Side-chain substitutions in a minibinder against a 4Fe-4S binding domain protein

The site on this target, a 4Fe-4S binding domain protein from Bacillota, posed a problem of mixed chemistry. It consisted largely of loops, in which cysteines, prolines and aliphatic side chains lay among exposed backbone groups and charges of both signs. A binder had to cover nonpolar surface while accommodating the polar atoms beside it.

Target sequence: MFKHVKTDPELCIGCKTCMAACVASHTGKALFALKPKSFDFTPRVHVVYTSKVTKAVQCQQCPKPRCMEACPFHCISLGPDSVVIDEDACRGCGKCSRACPFQAINMTKIYHGDTKGRPFRIVAYKCDLCANTETGEPACIPACPTEALSLFDPAVVAAQRAKLKAQKEAAKTQAAYEKALKKGKP

Starting design, a helical minibinder of 92 residues: GDGDDDDERERRREVERLVRRLRRKFDMNDEAAEDAKRYIIFQKEYEIMGFFMFRLNRRNGFSSERELARAMKRAIQRLLRGEITLEQFENM

A model of the two together, with the target as the first chain:
């Protein structure tokens, strides 16, 4: 199971600073976020608004990725630390995006400079944990003004849960022993 | 109608829970908490952050989106800490 970034919706204010940090980490270019037609603003994390929740949404790096199973061109694979899309091989069909239970894959316009009727490609874009950026660290996390974003490490969480379970079992065993002593007398 | 009223009531409860957590995290006074509440409600209903990002970048001329992201973080934290009012934040 891979690490992934998760959002605490009880702290997310919907400011979209994580989206700007994500673009900055992956492009290094200056970009105006208000211009939806700007070809350089291609975030791999998106803020979703509903009446019940505001949340930054990004790929959760699934251990059995439905997006990988859905890709007819086999562009999606399990890398060493994350689910990987071969963006150069992607044909823009959108099947992976529709298969994602988190809606974390966005079909994104990528411009080539070729103007012969199609000045852009449509490519599957998702969070990559910033693996190929300068720092190699999720830029969205330190950018969040309310600290709503954190790195989920499944191995650390599993170890913490195992420790807590062992403590609870030890407490039950001690309580049962003490109860037996009272019932059995000397 | 009725579904819209229930959604609005749930949205208000979500914002109240959020503000309580933010109040503790940022040690807000009453004025800062009210300003933050107004901002969050407005942002959720009208999605104004893209508008703020554009204005902030235009007025300051950042050389990179990394600098813009840091400036946005600082501006929002100043609002939440009560260092600036909502009106000052909107005019940045």
């Amino acid at each position: 199971m891979f690490k992934h970034v998760k959002t605490d919706p009880e702290l997310c204010i919907g400011c979209k600073t994580c989206m700007a940090a994500c673009v900055a980490s992956h492009t290094g270019k200056a970009l105006f976020a208000l211009k939806p037609k700007s070809f350089d603003f291609t975030p791999r994390v998106h803020v979703v608004y509903t009446s019940k929740v505001t949340k930054a949404v990004q790929c959760q790096q699934c251990p059995k990725p439905r997006c990988m199973e859905a890709c007819p061109f086999h562009c999606i694979s399990l890398g060493p630390d994350s689910v990987v899309i071969d963006e150069d091989a992607c044909r823009g069909c959108g099947k992976c995006s529709r298969a994602c239970p988190f809606q974390a894959i966005n079909m994104t316009k990528i411009y080539h400079g070729d103007t012969k009727g199609r000045p852009f490609r449509i490519v599957a874009y998702k969070c990559d944990l910033c693996a190929n950026t300068e720092t190699g660290e999720p830029a969205c996390i330190p950018a969040c003004p309310t600290e709503a974003l954190s790195l989920f490490d499944p191995a650390v969480v599993a170890a913490q849960r195992a420790k807590l379970k062992a403590q609870k079992e030890a407490a039950k065993t001690q309580a049962a022993y003490e109860k037996a002593l009272k019932k059995g007398k000397p | 109608g009725d579904g819209d009223d229930d959604d609005e009531r749930e949205r208000r409860r979500e914002v109240e829970r959020l503000v309580r957590r933010l109040r503790r995290k940022f040690d807000m006074n009453d004025e800062a908490a009210e300003d933050a509440k107004r901002y969050i409600i407005f942002q959720k209903e009208y999605e104004i952050m893209g508008f703020f990002m554009f204005r902030l970048n235009r007025r300051n001329g950042f050389s990179s989106e990394r600098e813009l992201a840091r400036a946005m973080k600082r501006a929002i934290q100043r609002l939440l800490r009560g260092e600036i009012t909502l009106e000052q934040f909107e005019n940045m």

All structures and changes in binding came from computational prediction, and none was measured experimentally. Each trial was compared with the working design, meaning the best variant up to that point, and its substitutions were carried forward only after a predicted gain.

Trial 1. F26→H replaced a phenylalanine in binder helix 1 that rested against target T146. The variant was a far poorer predicted binder. It could not be placed reliably on the target, so its contacts were unknown, but the smaller, more polar ring may have been a poor cover for the threonine methyl group.

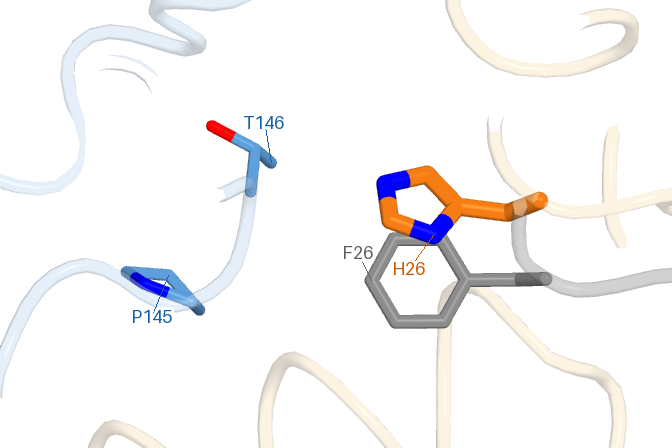
F26→H beside target P145 and T146, with the old side chain in gray, the new one in orange and target residues in blue. Only one of the repeated predictions is pictured each time, with dashes for its possible hydrogen bonds; the text follows the consensus of the predictions, so the two can differ.

Trial 2. F54→V/K73→H altered two binder helices. F54 in helix 3 had touched target L34, while K73 in helix 4 had hydrogen-bonded to the backbone of target P142 and lain against A143 and P145. A large predicted loss followed, with no dependable model of the complex. Both shorter side chains may have fallen short of their partners, although their effects could not be separated.

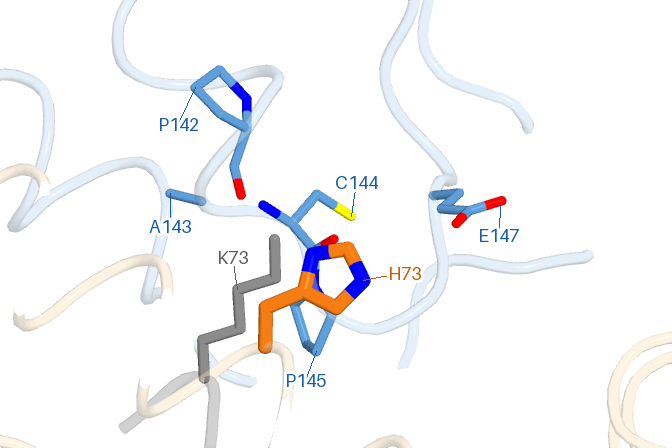
K73→H with target P142, A143, C144, P145 and E147.

Trial 3. N57→F put an aromatic ring in binder helix 3, where asparagine had contacted target F32. The result was a poorer predicted binder. Pairing two phenylalanines was chemically plausible, but the binding arrangement became uncertain and offered no contacts to explain the loss.

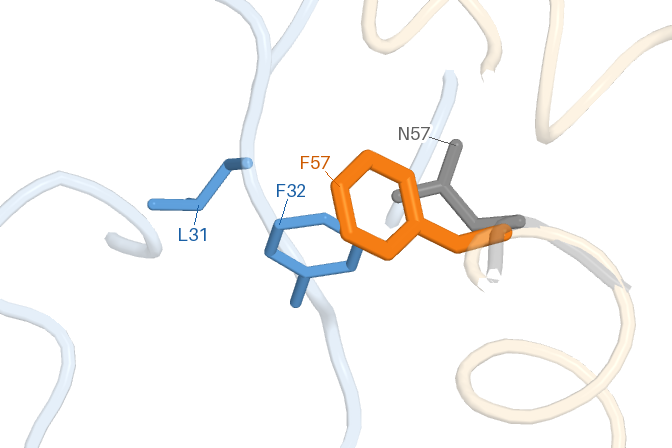
N57→F, overlaid on the working design's pose, near target L31 and F32.

Trial 4. D7→S/F26→Q changed two residues of binder helix 1, which had touched target S51 and T146, respectively. The predicted loss was large, and the complex could not be modelled with confidence. A polar residue at position 26 was a likely cause, given trial 1, but a contribution from the serine was not excluded.

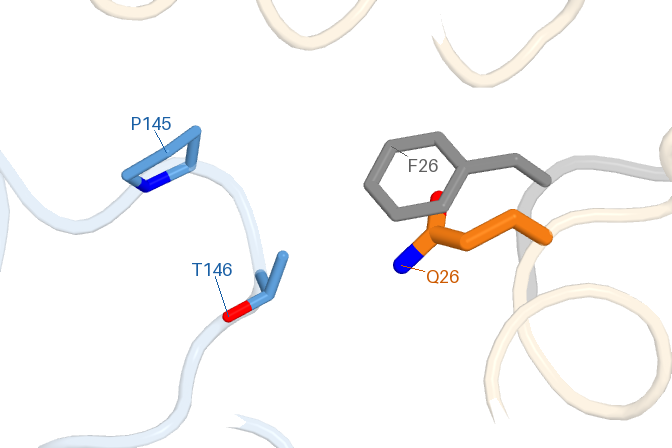
F26→Q beside target P145 and T146.

Trial 5. R21→P replaced an arginine in binder helix 1 that formed salt bridges with target D8 and E10 and leaned on E10 and L11. This variant was a poorer predicted binder, with no well-defined placement. Proline offers neither a positive charge nor a backbone amide hydrogen, so it probably both removed the salt bridges and disturbed the helix.

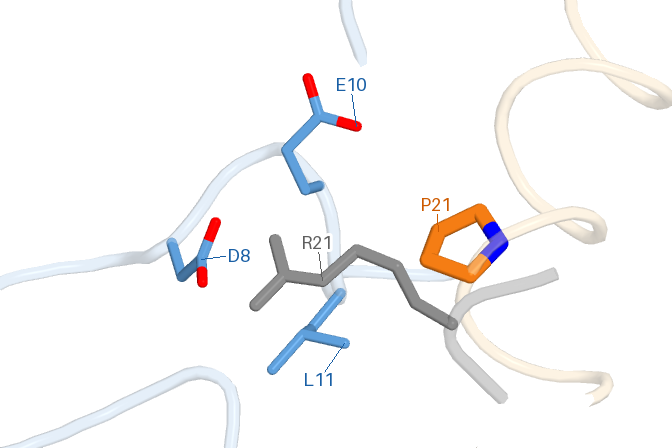
R21→P with target D8, E10 and L11.

Trial 6. I40→L exchanged one isomer for another in binder helix 2, at a contact with target I13. It produced a predicted loss. No trustworthy geometry emerged, but because size and hydrophobicity were essentially unchanged, the position of the side-chain branch presumably mattered to the fit.

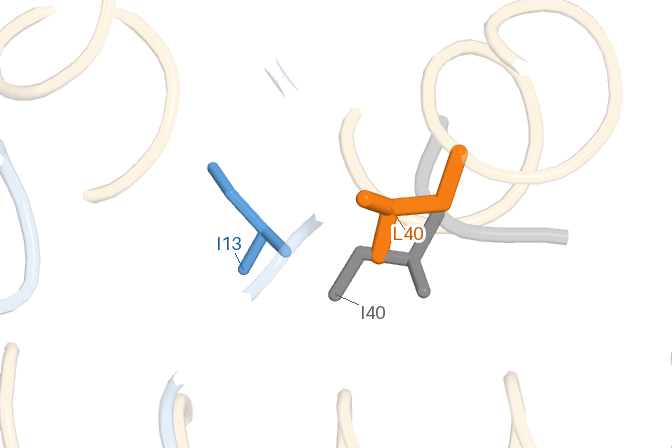
I40→L next to target I13.

Trial 7. E14→R/V19→I modified binder helix 1. E14 had lain along target K52 and V53 and hydrogen-bonded to the T54 backbone, whereas binder V19 had no consistent target contact. The pair gave a better predicted binder and entered the working design. R14 kept the same neighbours and hydrogen-bonded to target T54, while I19 stayed out of steady contact. The gain came even though binder K44 lost its bond to target T54, and binder E47 its salt bridge to target K16. Arginine was the likelier contributor, being at the interface, but it was not tested alone.

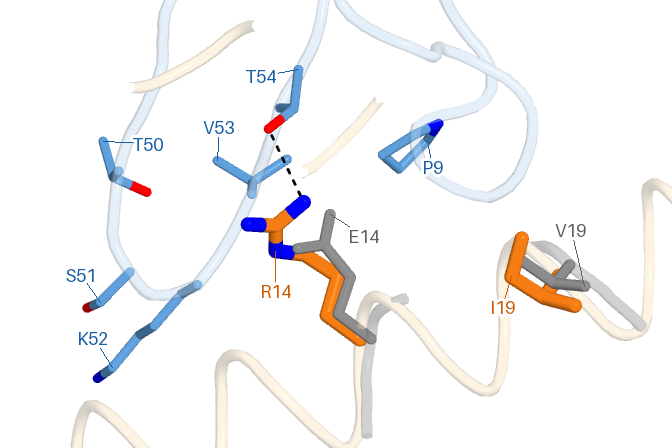
E14→R/V19→I with target P9 and T50 through T54.

Trial 8. K73→M removed the amino group from the binder lysine that bonded to the backbone of target P142 and touched A143 and P145. The outcome was a predicted loss. Methionine preserved both nonpolar contacts but not the hydrogen bond, suggesting that this position needed a donor at the end of its long chain.

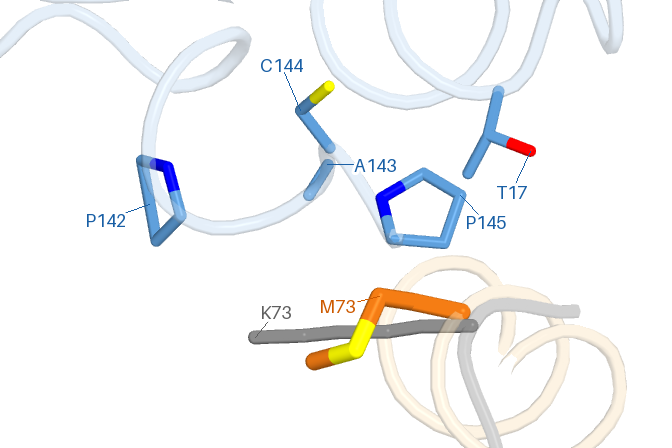
K73→M with target T17 and P142 through P145.

Trial 9. F26→I placed a branched aliphatic residue where the binder's ring had met target T146. The variant was a much poorer predicted binder. I26 made no persistent target contact, and neighbouring binder K25 also lost its contact with target T146. Hydrophobicity alone thus seemed insufficient. Together with the histidine and glutamine variants, this pointed to a need for phenylalanine's reach and broad nonpolar face.

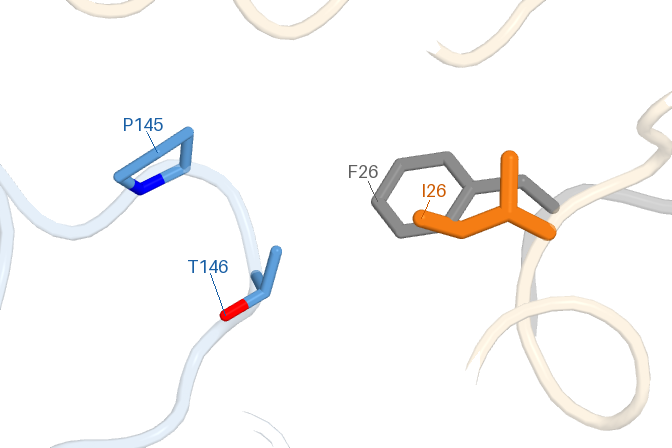
F26→I beside target P145 and T146.

Trial 10. E65→L removed a charge from binder helix 4, where glutamate had contacted target A24, K29 and L31. This brought a predicted gain and was carried forward. L65 settled against target V23 and A24, and nearby binder A69 picked up a contact with target A20. Leucine probably suited this nonpolar helical face better than a carboxylate, which is costly to withdraw from water.

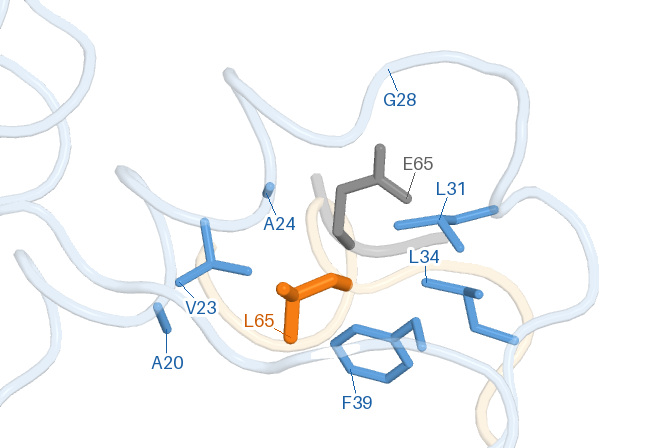
E65→L among target A20, V23, A24, G28, L31, L34 and F39.

Trial 11. K73→M/Q77→Y replaced two residues of binder helix 4 that hydrogen-bonded to the target backbone, at P142 and P145 respectively, and both touched P145. A large predicted loss resulted, and the binder's position was unresolved. K73→M alone had cost less in an earlier working design, so losing the second backbone bond, or adding tyrosine's bulk, may have compounded the damage.

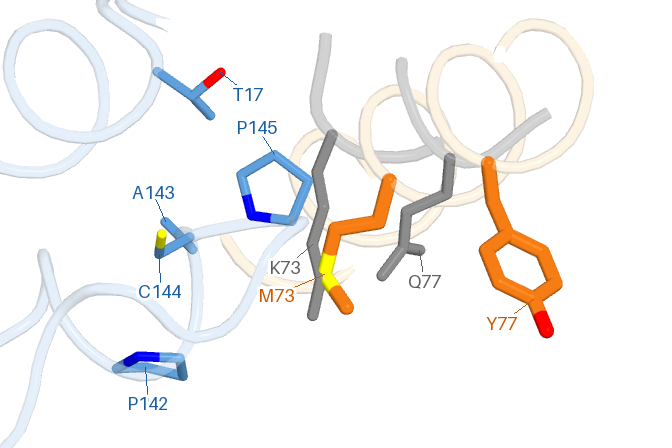
K73→M/Q77→Y with target T17 and P142 through P145.

Trial 12. Q43→I changed a glutamine in binder helix 2 that hydrogen-bonded to the backbone of target I13 and G14 and lay against G14 and Y49. It yielded a far poorer predicted binder. Isoleucine touched only target C15. That contact apparently could not compensate for leaving the loop's backbone without its polar partner.

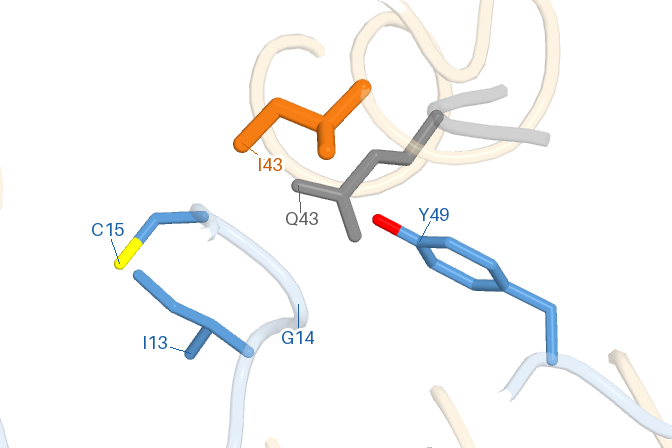
Q43→I with target I13, G14, C15 and Y49.

Trial 13. M49→W/Q77→D enlarged a residue of binder helix 3 that rested on target K16, and shortened the glutamine bonded to the backbone of target P145. The predicted loss was large, with no credible bound arrangement. Tryptophan may have been too bulky, and charged aspartate cannot donate a hydrogen bond to a backbone carbonyl. Either could have been responsible.

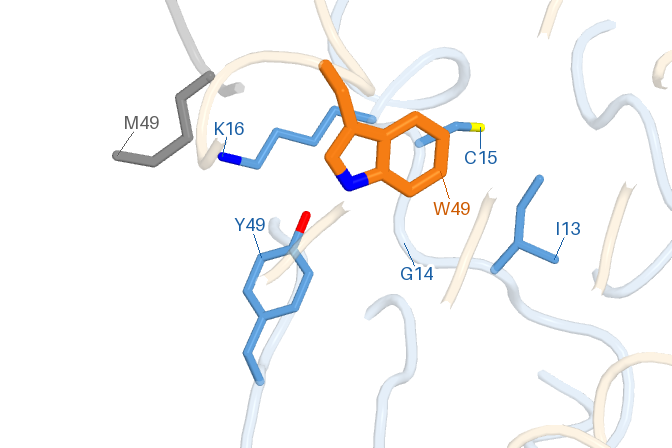
M49→W, overlaid on the working design's pose, with target I13 through K16 and Y49.

Trial 14. E47→D/S63→I altered two binder loop residues. E47 had no stable target contact at this stage, and S63 only grazed target L31, F32 and A33. The variant was a better predicted binder and became the working design. D47 likewise lacked a steady partner, and I63 merely brushed target L31. Binder M49 gained contacts with target A20 and F41, but the contacts of the substituted residues did not explain the gain.

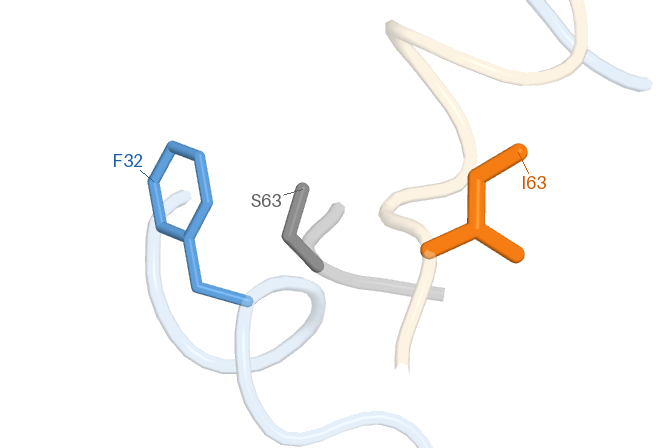
S63→I near target F32.

Trial 15. I63→S restored serine at the binder loop position where isoleucine had brushed target L31. The reversion gave a predicted gain and was kept. S63 remained marginal to the interface, while binder Y39 and Q43 came to rest against target C15, and the backbone hydrogen bonding of Q43 shifted to target G14. Serine may simply have suited a loop with little to bury. The design now differed from that of trial 10 only by E47→D, which implied that aspartate was itself favorable.

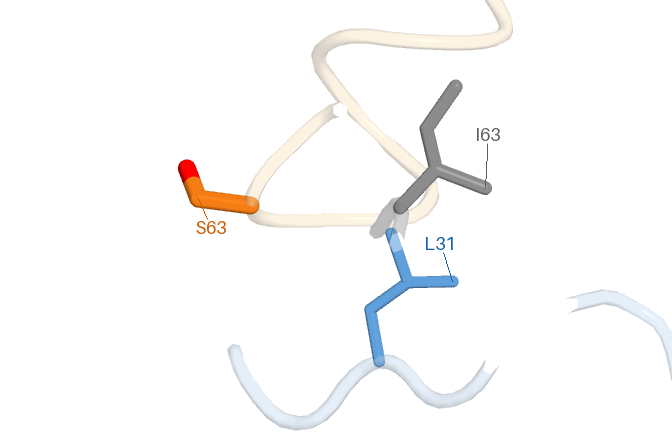
I63→S near target L31, with the previous binder overlaid on the new pose.

Trial 16. I40→M/D47→L replaced the binder isoleucine touching target I13 and the loop aspartate, which by now formed a salt bridge with target K16. The result was a far poorer predicted binder. M40 still reached target I13, but L47 found no lasting partner. Loss of the charge pair was a plausible cause, although trial 6 had shown that position 40 was also sensitive.

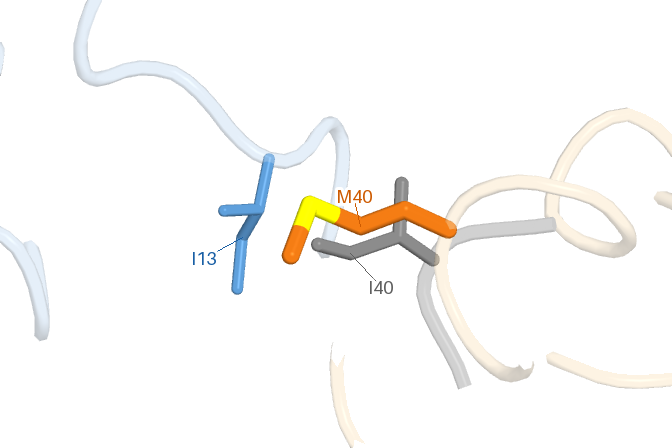
I40→M next to target I13.

Trial 17. R11→L/M72→V changed an arginine in binder helix 1 that scarcely reached target S51, and a methionine in helix 4 that spanned target T17 and A20. The pair caused a large predicted loss. L11 remained peripheral, whereas V72 held target T17 but no longer met A20. Valine's shorter reach was the more visible explanation, though neither substitution was isolated.

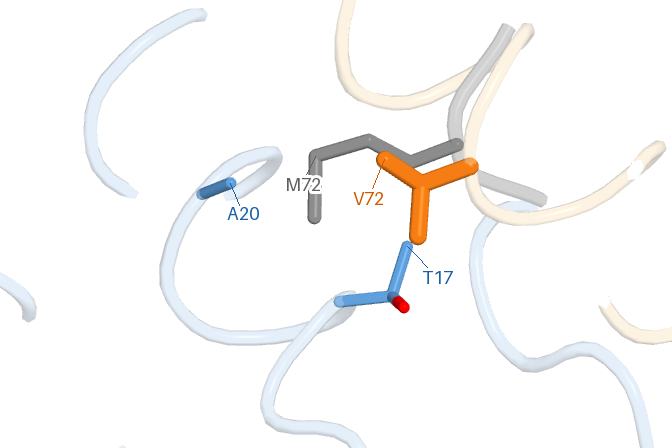
M72→V with target T17 and A20.

Trial 18. R21→E/K25→N replaced two basic residues of binder helix 1. R21 had paired with target D8 and touched L11, while K25 had paired with target E147 and touched T146. A large predicted loss ensued, and no reliable complex was obtained. Both salt bridges were presumably lost, and the new glutamate may also have been repelled by target D8 and E10.

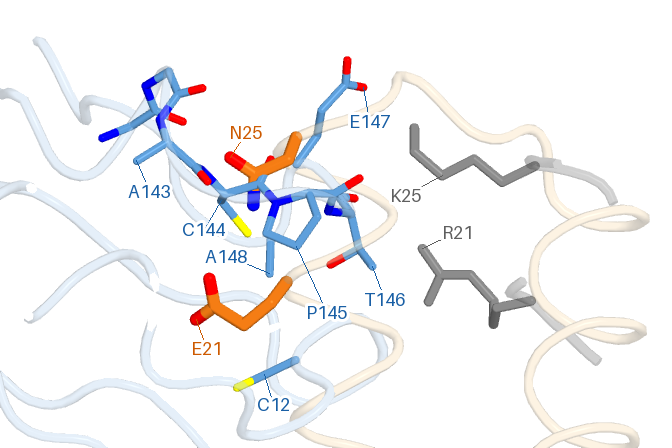
R21→E/K25→N, overlaid on the working design's pose, with target C12 and I141 through A148.

The best design overall was that of trial 15. It carried E14→R/V19→I/E47→D/E65→L, had a confidently modelled interface, and was a far better predicted binder than the starting design.

Final sequence: GDGDDDDERERRRRVERLIRRLRRKFDMNDEAAEDAKRYIIFQKEYDIMGFFMFRLNRRNGFSSLRELARAMKRAIQRLLRGEITLEQFENM

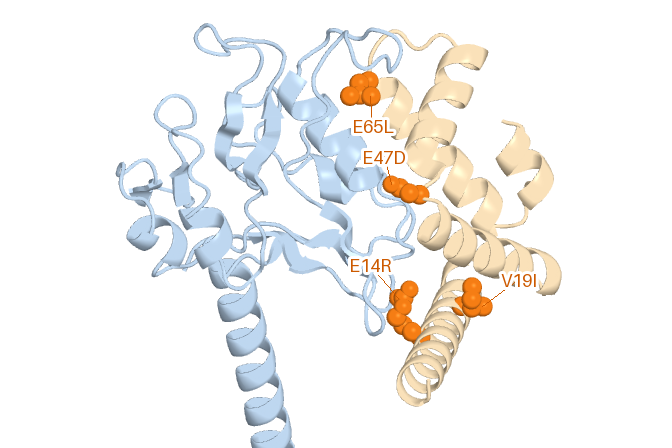
The whole final complex, with the target in pale blue, the binder in pale orange and side chains that differ from the start as orange spheres.

Overall, the predictions favored a binder that offered hydrogen bond donors to the target's loop backbones: Q43 to target G14, K73 to target P142 and, on less direct evidence, Q77 to target P145. They also favored nonpolar side chains of particular shapes, namely phenylalanine at 26 against target T146, isoleucine at 40 against target I13, leucine at 65 against target V23 and A24, and probably a long methionine at 72 across target T17 and A20.

Around these contacts, the favored design complemented the target's charges. Binder R17, R21 and K25 paired with target E10, D8 and E147, respectively, and binder D47 with target K16, while binder R14 hydrogen-bonded to target T54. The predictions argued against replacing backbone-binding donors with nonpolar residues, shrinking or reshaping the hydrophobic contacts, putting proline in helix 1, or removing the positive charges that faced the target's acidic residues.